# A helical minibinder against ribosomal RNA large subunit methyltransferase H

Our target is ribosomal RNA large subunit methyltransferase H, from unclassified Deltaproteobacteria: MRLTCISIGKVKDSPQQRLCDDYGKRLSHYVRYEERTLKAIKGKFDADEIRQRESRLLLDAVPPNSIVLVLDERGETPDSQKFAAQMKLHLASGRDLTFLIGGAFGHSDEVRQRADQLLALSSLTLPHELARVVLLEQLYRAMTIVRGEPYHK

Our starting design is a minibinder of 76 residues: SFLSPEERRIFRAARRRWRRRLAGGPAARAAGRRFQRFFGSARAWMREREEDRSERLRELRRVWLEELARRARRLR

Modelled complex:
């Protein structure tokens, strides 16, 4: 199984990015992990047009036949044990798994319709930089739970 | 408690700010409620992880606290 996290925008030399790199390295011990960062849409576009264009970029980057989880405030908010149980089922399926993290303007309806699951990391919208690092910490924690290792008790 | 004394002081100061906004007019109340939801999410995230002593989780807690402070400044 390949686990891919695809996001819009990257802030070099930020604490969030350094944490993402660390959790990504740790996550690679459990799964074939890939991070893809797509460039944010710039130019003379309104928020809706940017949202649509960035959403198309995300969808075009999804590997074929992948399960798609979309980070969206409208999604489910599982605790660590429930999220680990969900990850265990995905691992057992053997299918590739892709997480989509939108930019500052959120996701289009097309992205939400493509999603096999909507996932919220909290009961409110997080800034996308924080959402990335929180997702990766949660994924690493879930892997340690699935493998019975001591990170989360 | 799942928060250090320093973290507890930060959360108390943040709580005073959004509670103050809830005592104001409609726009102030709306901003206060949005911040209250972020405040609750930050606390819940930290509570679930109270047993974790790793340095990288301590760094992520700091990132959460910095975002809490940033949002609290925007309530003014």

All the structures and binding outcomes we discuss come from computation, and none from a measurement.

Let's begin with the site. The binder's helix 2 lies along the target's loop from S122 to L126 and reaches target S80, E137 and R141. After a short loop, helix 3 runs back past target Y23, L19 and Q16 and over a hydrophobic patch that includes L130, V133 and V134. Each variant is made from the best design so far, which we call the parent.

## The ends of helix 3 and the target's L124 loop

We start with R56->L, and the variant ranks far lower than its parent. Binder R56, early in helix 3, rests against target Y23 and R26, despite sharing a positive charge with the latter. With leucine, the binder cannot be placed reliably. Arginine's reach or polar tip seems to be worth more than relief from that repulsion.

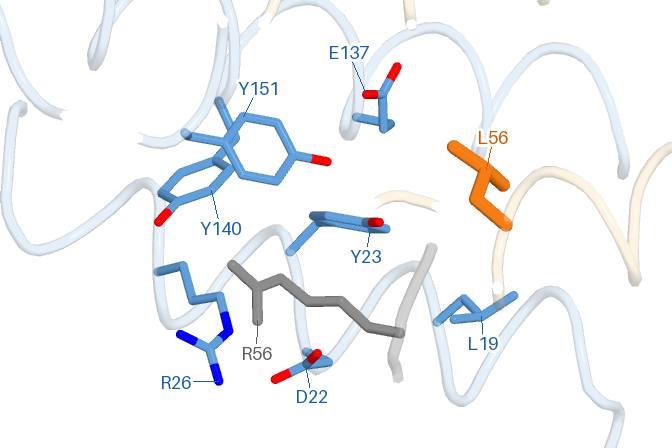
R56->L is overlaid on the parent's pose near target D22, Y23 and R26, with the old side chain gray, the new one orange and target residues blue. These views use one predicted model apiece and draw its polar contacts as dashes; a bond that most other predictions lack is treated as absent in the text.

Next come V63->T and R71->F together, and they rank far worse. In the parent's helix 3, V63 touches target Q16, while R71 hydrogen-bonds to the backbone of target T125. Threonine is less suited to hydrophobic packing, and phenylalanine cannot make that bond. No convincing complex emerges, though, and we cannot assign the loss to either mutation.

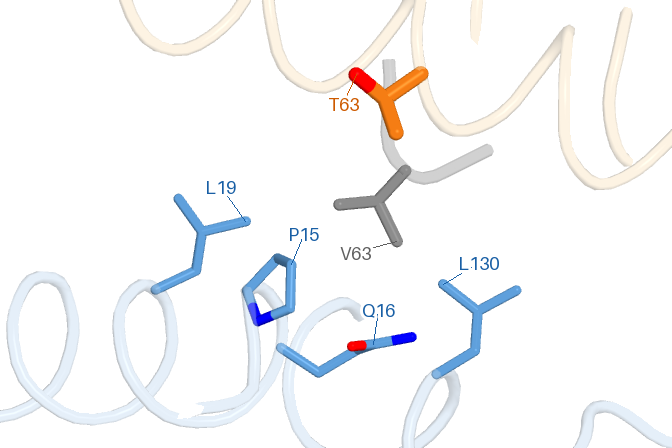
V63->T is shown on the parent's pose, beside target P15, Q16, L19 and L130.

With F38->L and S54->N, the modelled interface deteriorates sharply. Binder F38, in helix 2, sits against target L124 and L126, whereas S54, in the binder's loop, only grazes target Y151. Losing the aromatic ring is a tempting explanation, but the mutations come as a pair and the variant's placement is uncertain.

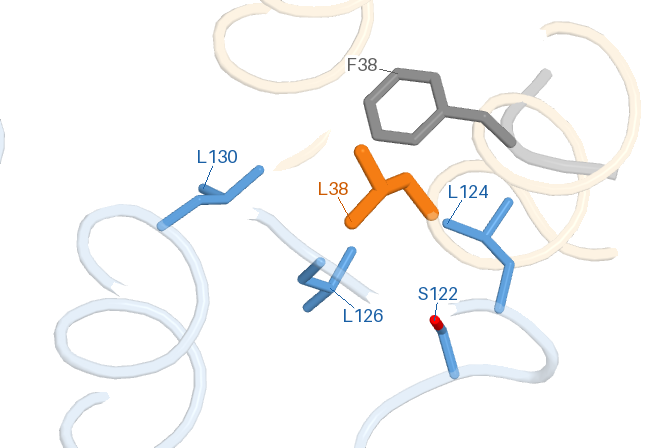
F38->L appears on the parent's pose among target S122, L124, L126 and L130.

Now take R71->Q, which ranks higher. Arginine's hydrogen bond to the target T125 backbone goes, and glutamine merely brushes target L124. Elsewhere, binder R34 comes to rest on that same leucine. These contacts do not clearly explain the gain. The variant becomes the parent, so Q71 is carried forward.

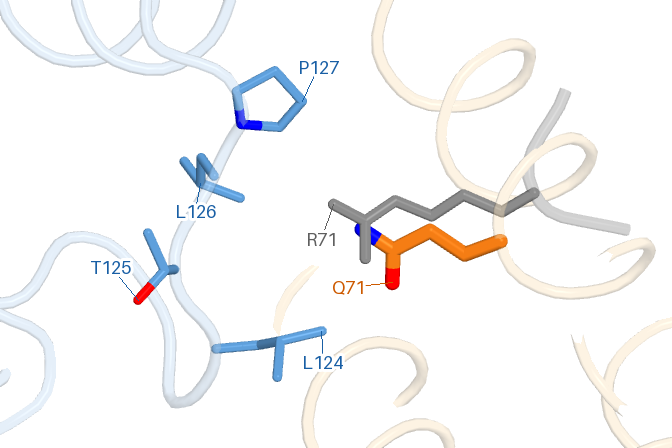
R71->Q is shown beside target L124, T125, L126 and P127.

## The face of helix 2

The variant with W45->N ranks far below the parent. In the middle of helix 2, the tryptophan lies against target E137, and with asparagine the binder finds no dependable position. A small polar group probably cannot replace the broad ring, and asparagine is also less favorable in a helix.

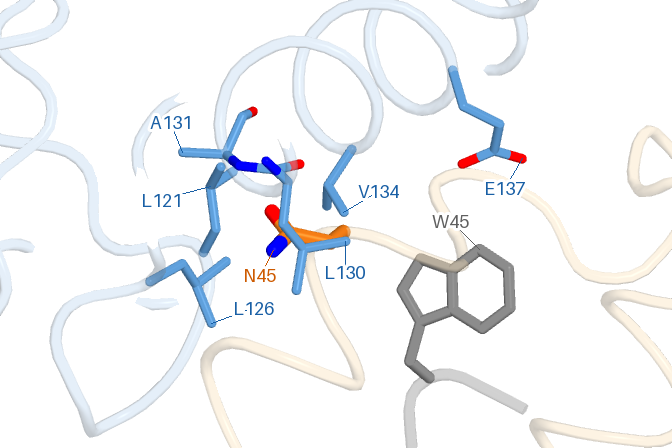
W45->N is laid onto the parent's pose near target L126, L130, V134 and E137.

One turn earlier we have S41->L, and the modelled interface improves greatly. Serine touches target S122 and hydrogen-bonds to the backbone of S123. Leucine instead settles against target T77, T125 and L126, where methyl groups offer a nonpolar surface.

Its neighbors adjust too. Binder F38 moves from target L124 to T125, binder E48 meets target D79, and binder W64 picks up target L130. Meanwhile, binder R34 and R37 let go of target L124 and S123, respectively. The likely lesson is that filling this space outweighs the serine's hydrogen bond. L41 joins Q71 in the parent.

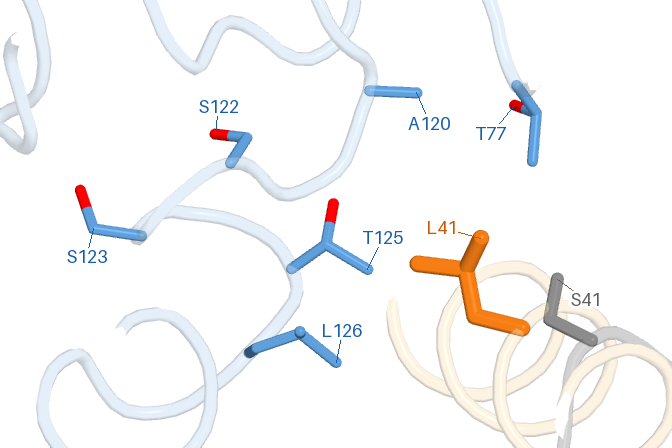
S41->L is shown with target T77, A120, S122, S123, T125 and L126.

What about R49->M? It ranks far worse. Binder R49 forms a salt bridge with target E137, hydrogen-bonds to target Q138 and lies against the similarly charged target R141. Methionine is long and flexible but uncharged, and it yields no trustworthy complex. That suggests the arginine's charged tip matters.

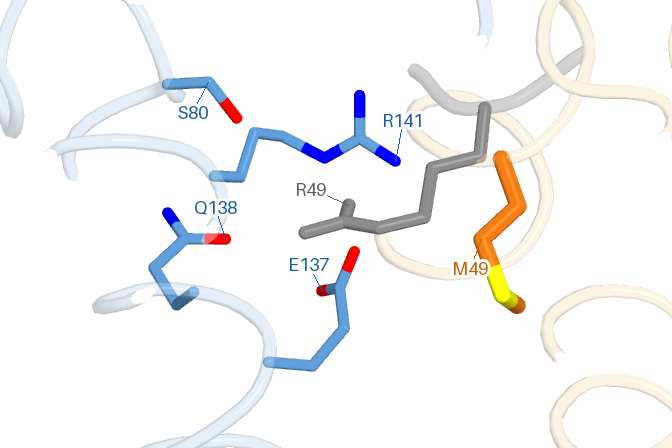
R49->M sits on the parent's pose near target S80, E137, Q138 and R141.

At the same position, R49->I also ranks far lower. Isoleucine keeps no consistent contact with the target, and the binder shifts. Binder W45 gains contact with target E137, but binder F38 and L41 lose target T125 and L126, respectively. Both hydrophobic replacements remove the salt bridge, which may help hold the helix in register.

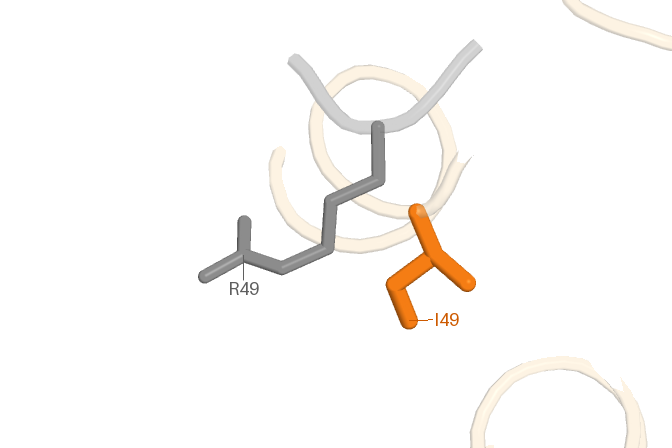
R49->I is shown with the parent binder laid onto the variant's pose.

Next door, E48->M makes the modelled interface much worse. Binder E48 is close to the negative charge of target D79, but it hydrogen-bonds to both the backbone and side chain of target S80. Methionine removes the repulsion along with the carboxylate that makes those bonds, and the binder's placement becomes unreliable. The bonds appear to be the larger consideration.

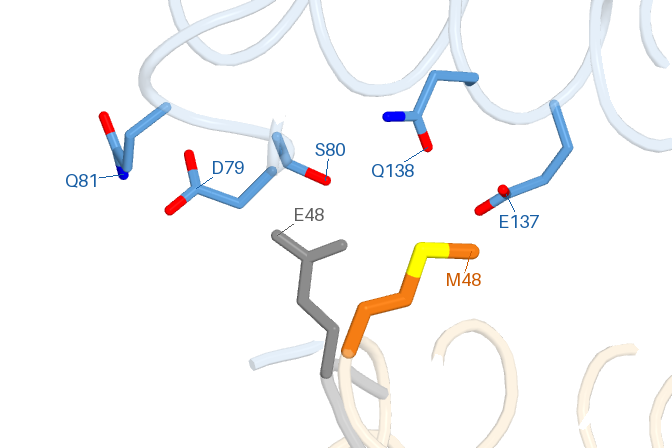
E48->M is overlaid on the parent's pose beside target D79, S80 and Q81.

With F38->V, the design ranks lower. Phenylalanine spans target T125, L126 and L130, while valine keeps T125 and L126 but falls short of L130. Hydrophobic character alone seems insufficient here, and the side chain probably needs reach as well.

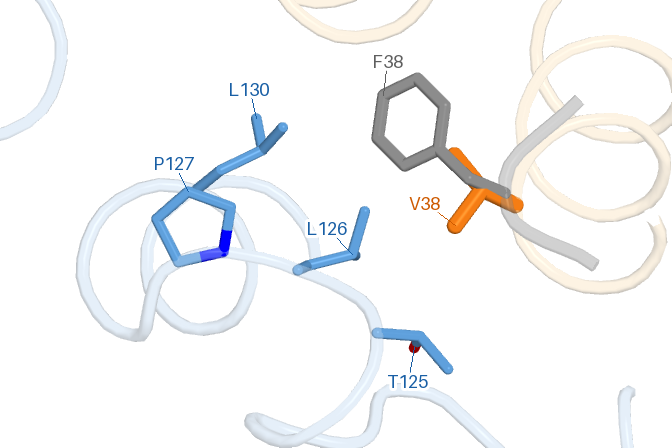
F38->V is shown against target T125, L126, P127 and L130.

The pair L41->I and E51->G ranks far worse. Isoleucine gives up leucine's packing against target T77, T125 and L126 and only skims S123. Binder F38 also loses target T125, and binder E48 draws away from target D79. In the binder's loop, E51 has no steady partner, and glycine just grazes target H152. Isoleucine's branching near the backbone may fit poorly, or glycine may loosen the loop; this variant cannot separate the two.

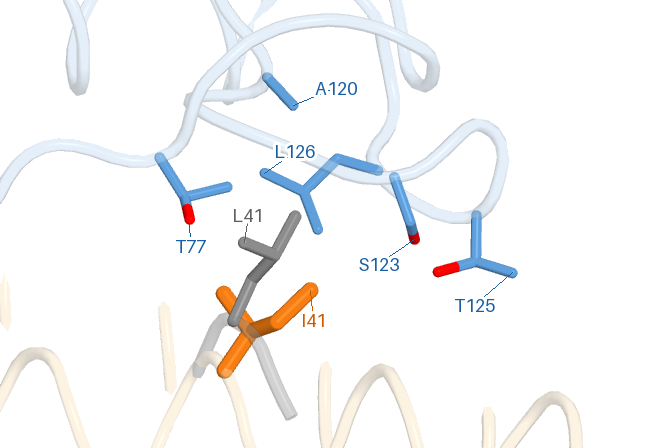
L41->I appears with target T77, A120, S123, T125 and L126.

## Helix 3 and the residues around the connecting loop

E59->R ranks about level with the parent. Either side chain, projecting from helix 3, lies against target L19. Since reversing the charge does so little, the contact probably uses the hydrocarbon stem that both share. The parent keeps E59.

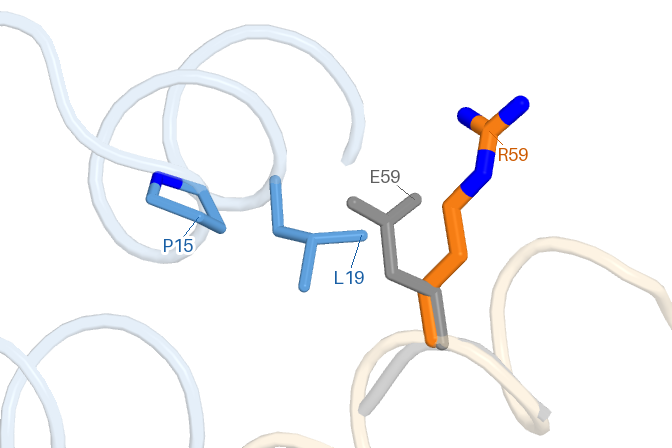
E59->R is shown near target P15 and L19.

When we combine E48->D with V63->L, the modelled interface improves. In helix 2, the shorter aspartate preserves the hydrogen bonds to target S80 and remains near target D79. In helix 3, leucine keeps valine's contact with target Q16 and extends to P15. The gain comes even though binder L41 loses target L126 and binder W64 loses target L130. The added packing is a plausible cause, but neither mutation is tested alone. Both pass into the new parent.

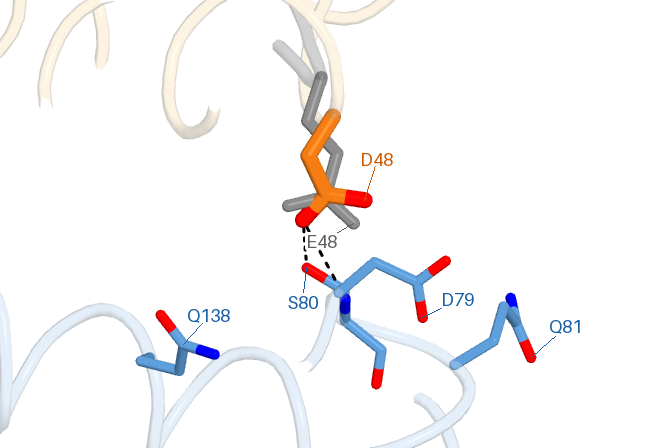
E48->D is shown beside target D79, S80, Q81 and Q138.

In the connecting loop, D52->A ranks far lower. The aspartate forms a salt bridge with target R141, while alanine holds no lasting contact. The binder shifts, with its F38 losing target T125 and its L41 losing target A120 and T125. So a charge pair in the loop seems to steady packing well along helix 2.

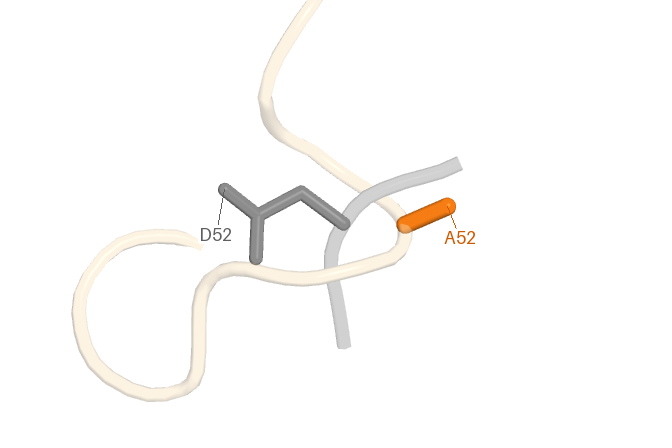
D52->A is shown with the parent binder superimposed on the variant's pose.

E59->A leaves the ranking essentially unchanged. Glutamate rests on target L19, which alanine scarcely reaches. Taken with the arginine variant, this suggests that the contact itself contributes little. The mutation is not carried forward.

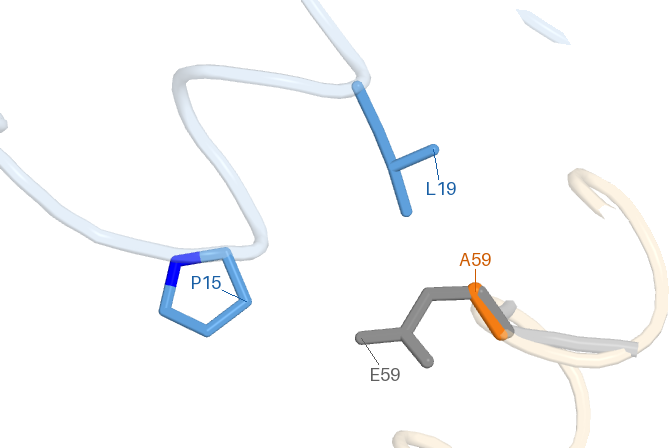
E59->A appears beside target P15 and L19.

With R56->F, the modelled interface deteriorates badly. In this parent, binder R56 forms a salt bridge with target D22 as well as lying against target Y23 and R26. Phenylalanine retains only R26, and a new salt bridge from binder E59 to target R18 does not compensate. As with leucine earlier, a hydrophobic group seems a poor substitute for arginine's combination of length and charge.

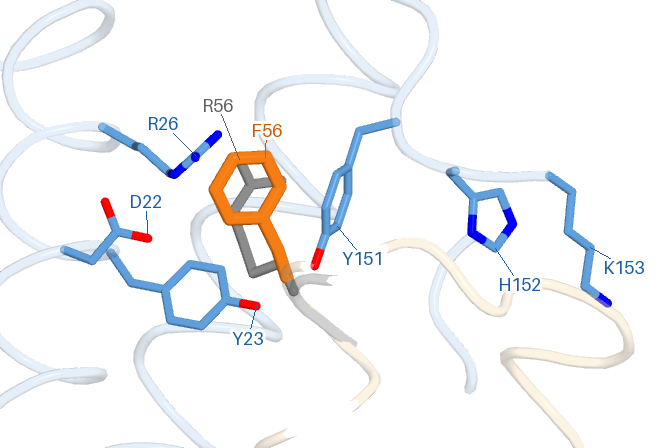
R56->F is shown with target D22, Y23, R26, Y151, H152 and K153.

Together, R49->N and S54->E rank far worse, and the parent stays. Binder R49 pairs with target E137, while binder S54 only brushes target Y151 and H152. The variant has no reliable placement from which to read new contacts. Losing the salt bridge would fit the other results at position 49, though the added glutamate may also contribute.

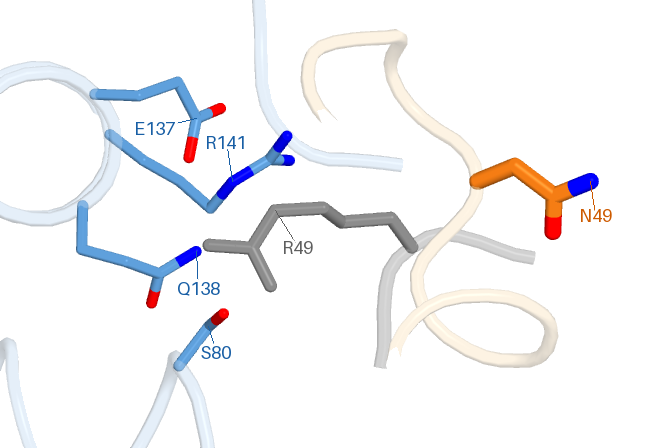
R49->N is laid onto the parent's pose near target S80, E137, Q138 and R141.

## The interface as a whole

The best design carries S41->L, E48->D, V63->L and R71->Q: SFLSPEERRIFRAARRRWRRRLAGGPAARAAGRRFQRFFGLARAWMRDREEDRSERLRELRRLWLEELARQARRLR

It ranks far higher than the starting design, and its interface is predicted with confidence. In this complex, binder R37 forms a salt bridge with target E73, and binder Q71 hydrogen-bonds to the backbone of target T125.

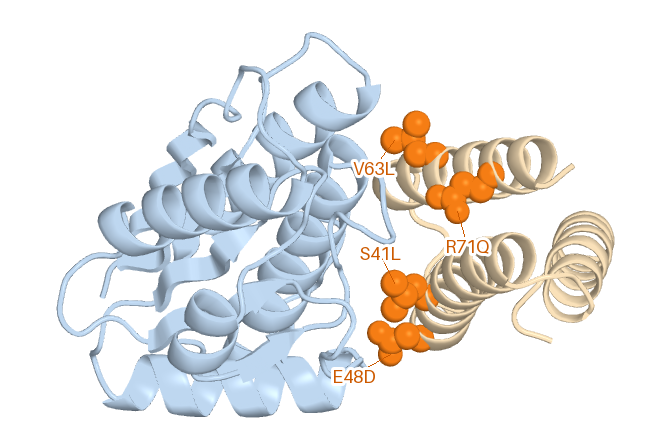
The final complex shows the target in pale blue and the binder in pale orange, with side chains that differ from the start as orange spheres.

So what does this target want? On helix 2, the predictions favor well-fitted hydrophobic side chains: leucine at binder position 41 against target T77, A120 and T125, and phenylalanine at binder position 38 reaching target L130. They also favor keeping binder W45, although the final contacts do not show why.

Around the binder's loop, they favor specific polar partners. Binder position 48 suits an acid for target S80, position 49 an arginine for target E137, position 52 an aspartate for target R141, and position 56 an arginine for target D22 and Y23.

On helix 3, binder L63 is favored in combination with D48, while position 59 is tolerant. Binder L57, L60, W64 and E67 cover the target between L126 and E137, but no variant tests them.

The predictions argue against shrinking binder F38 or W45, and against trading the charged anchors for nonpolar residues. Even when a like charge sits nearby, look at the bonds a side chain makes before you replace it.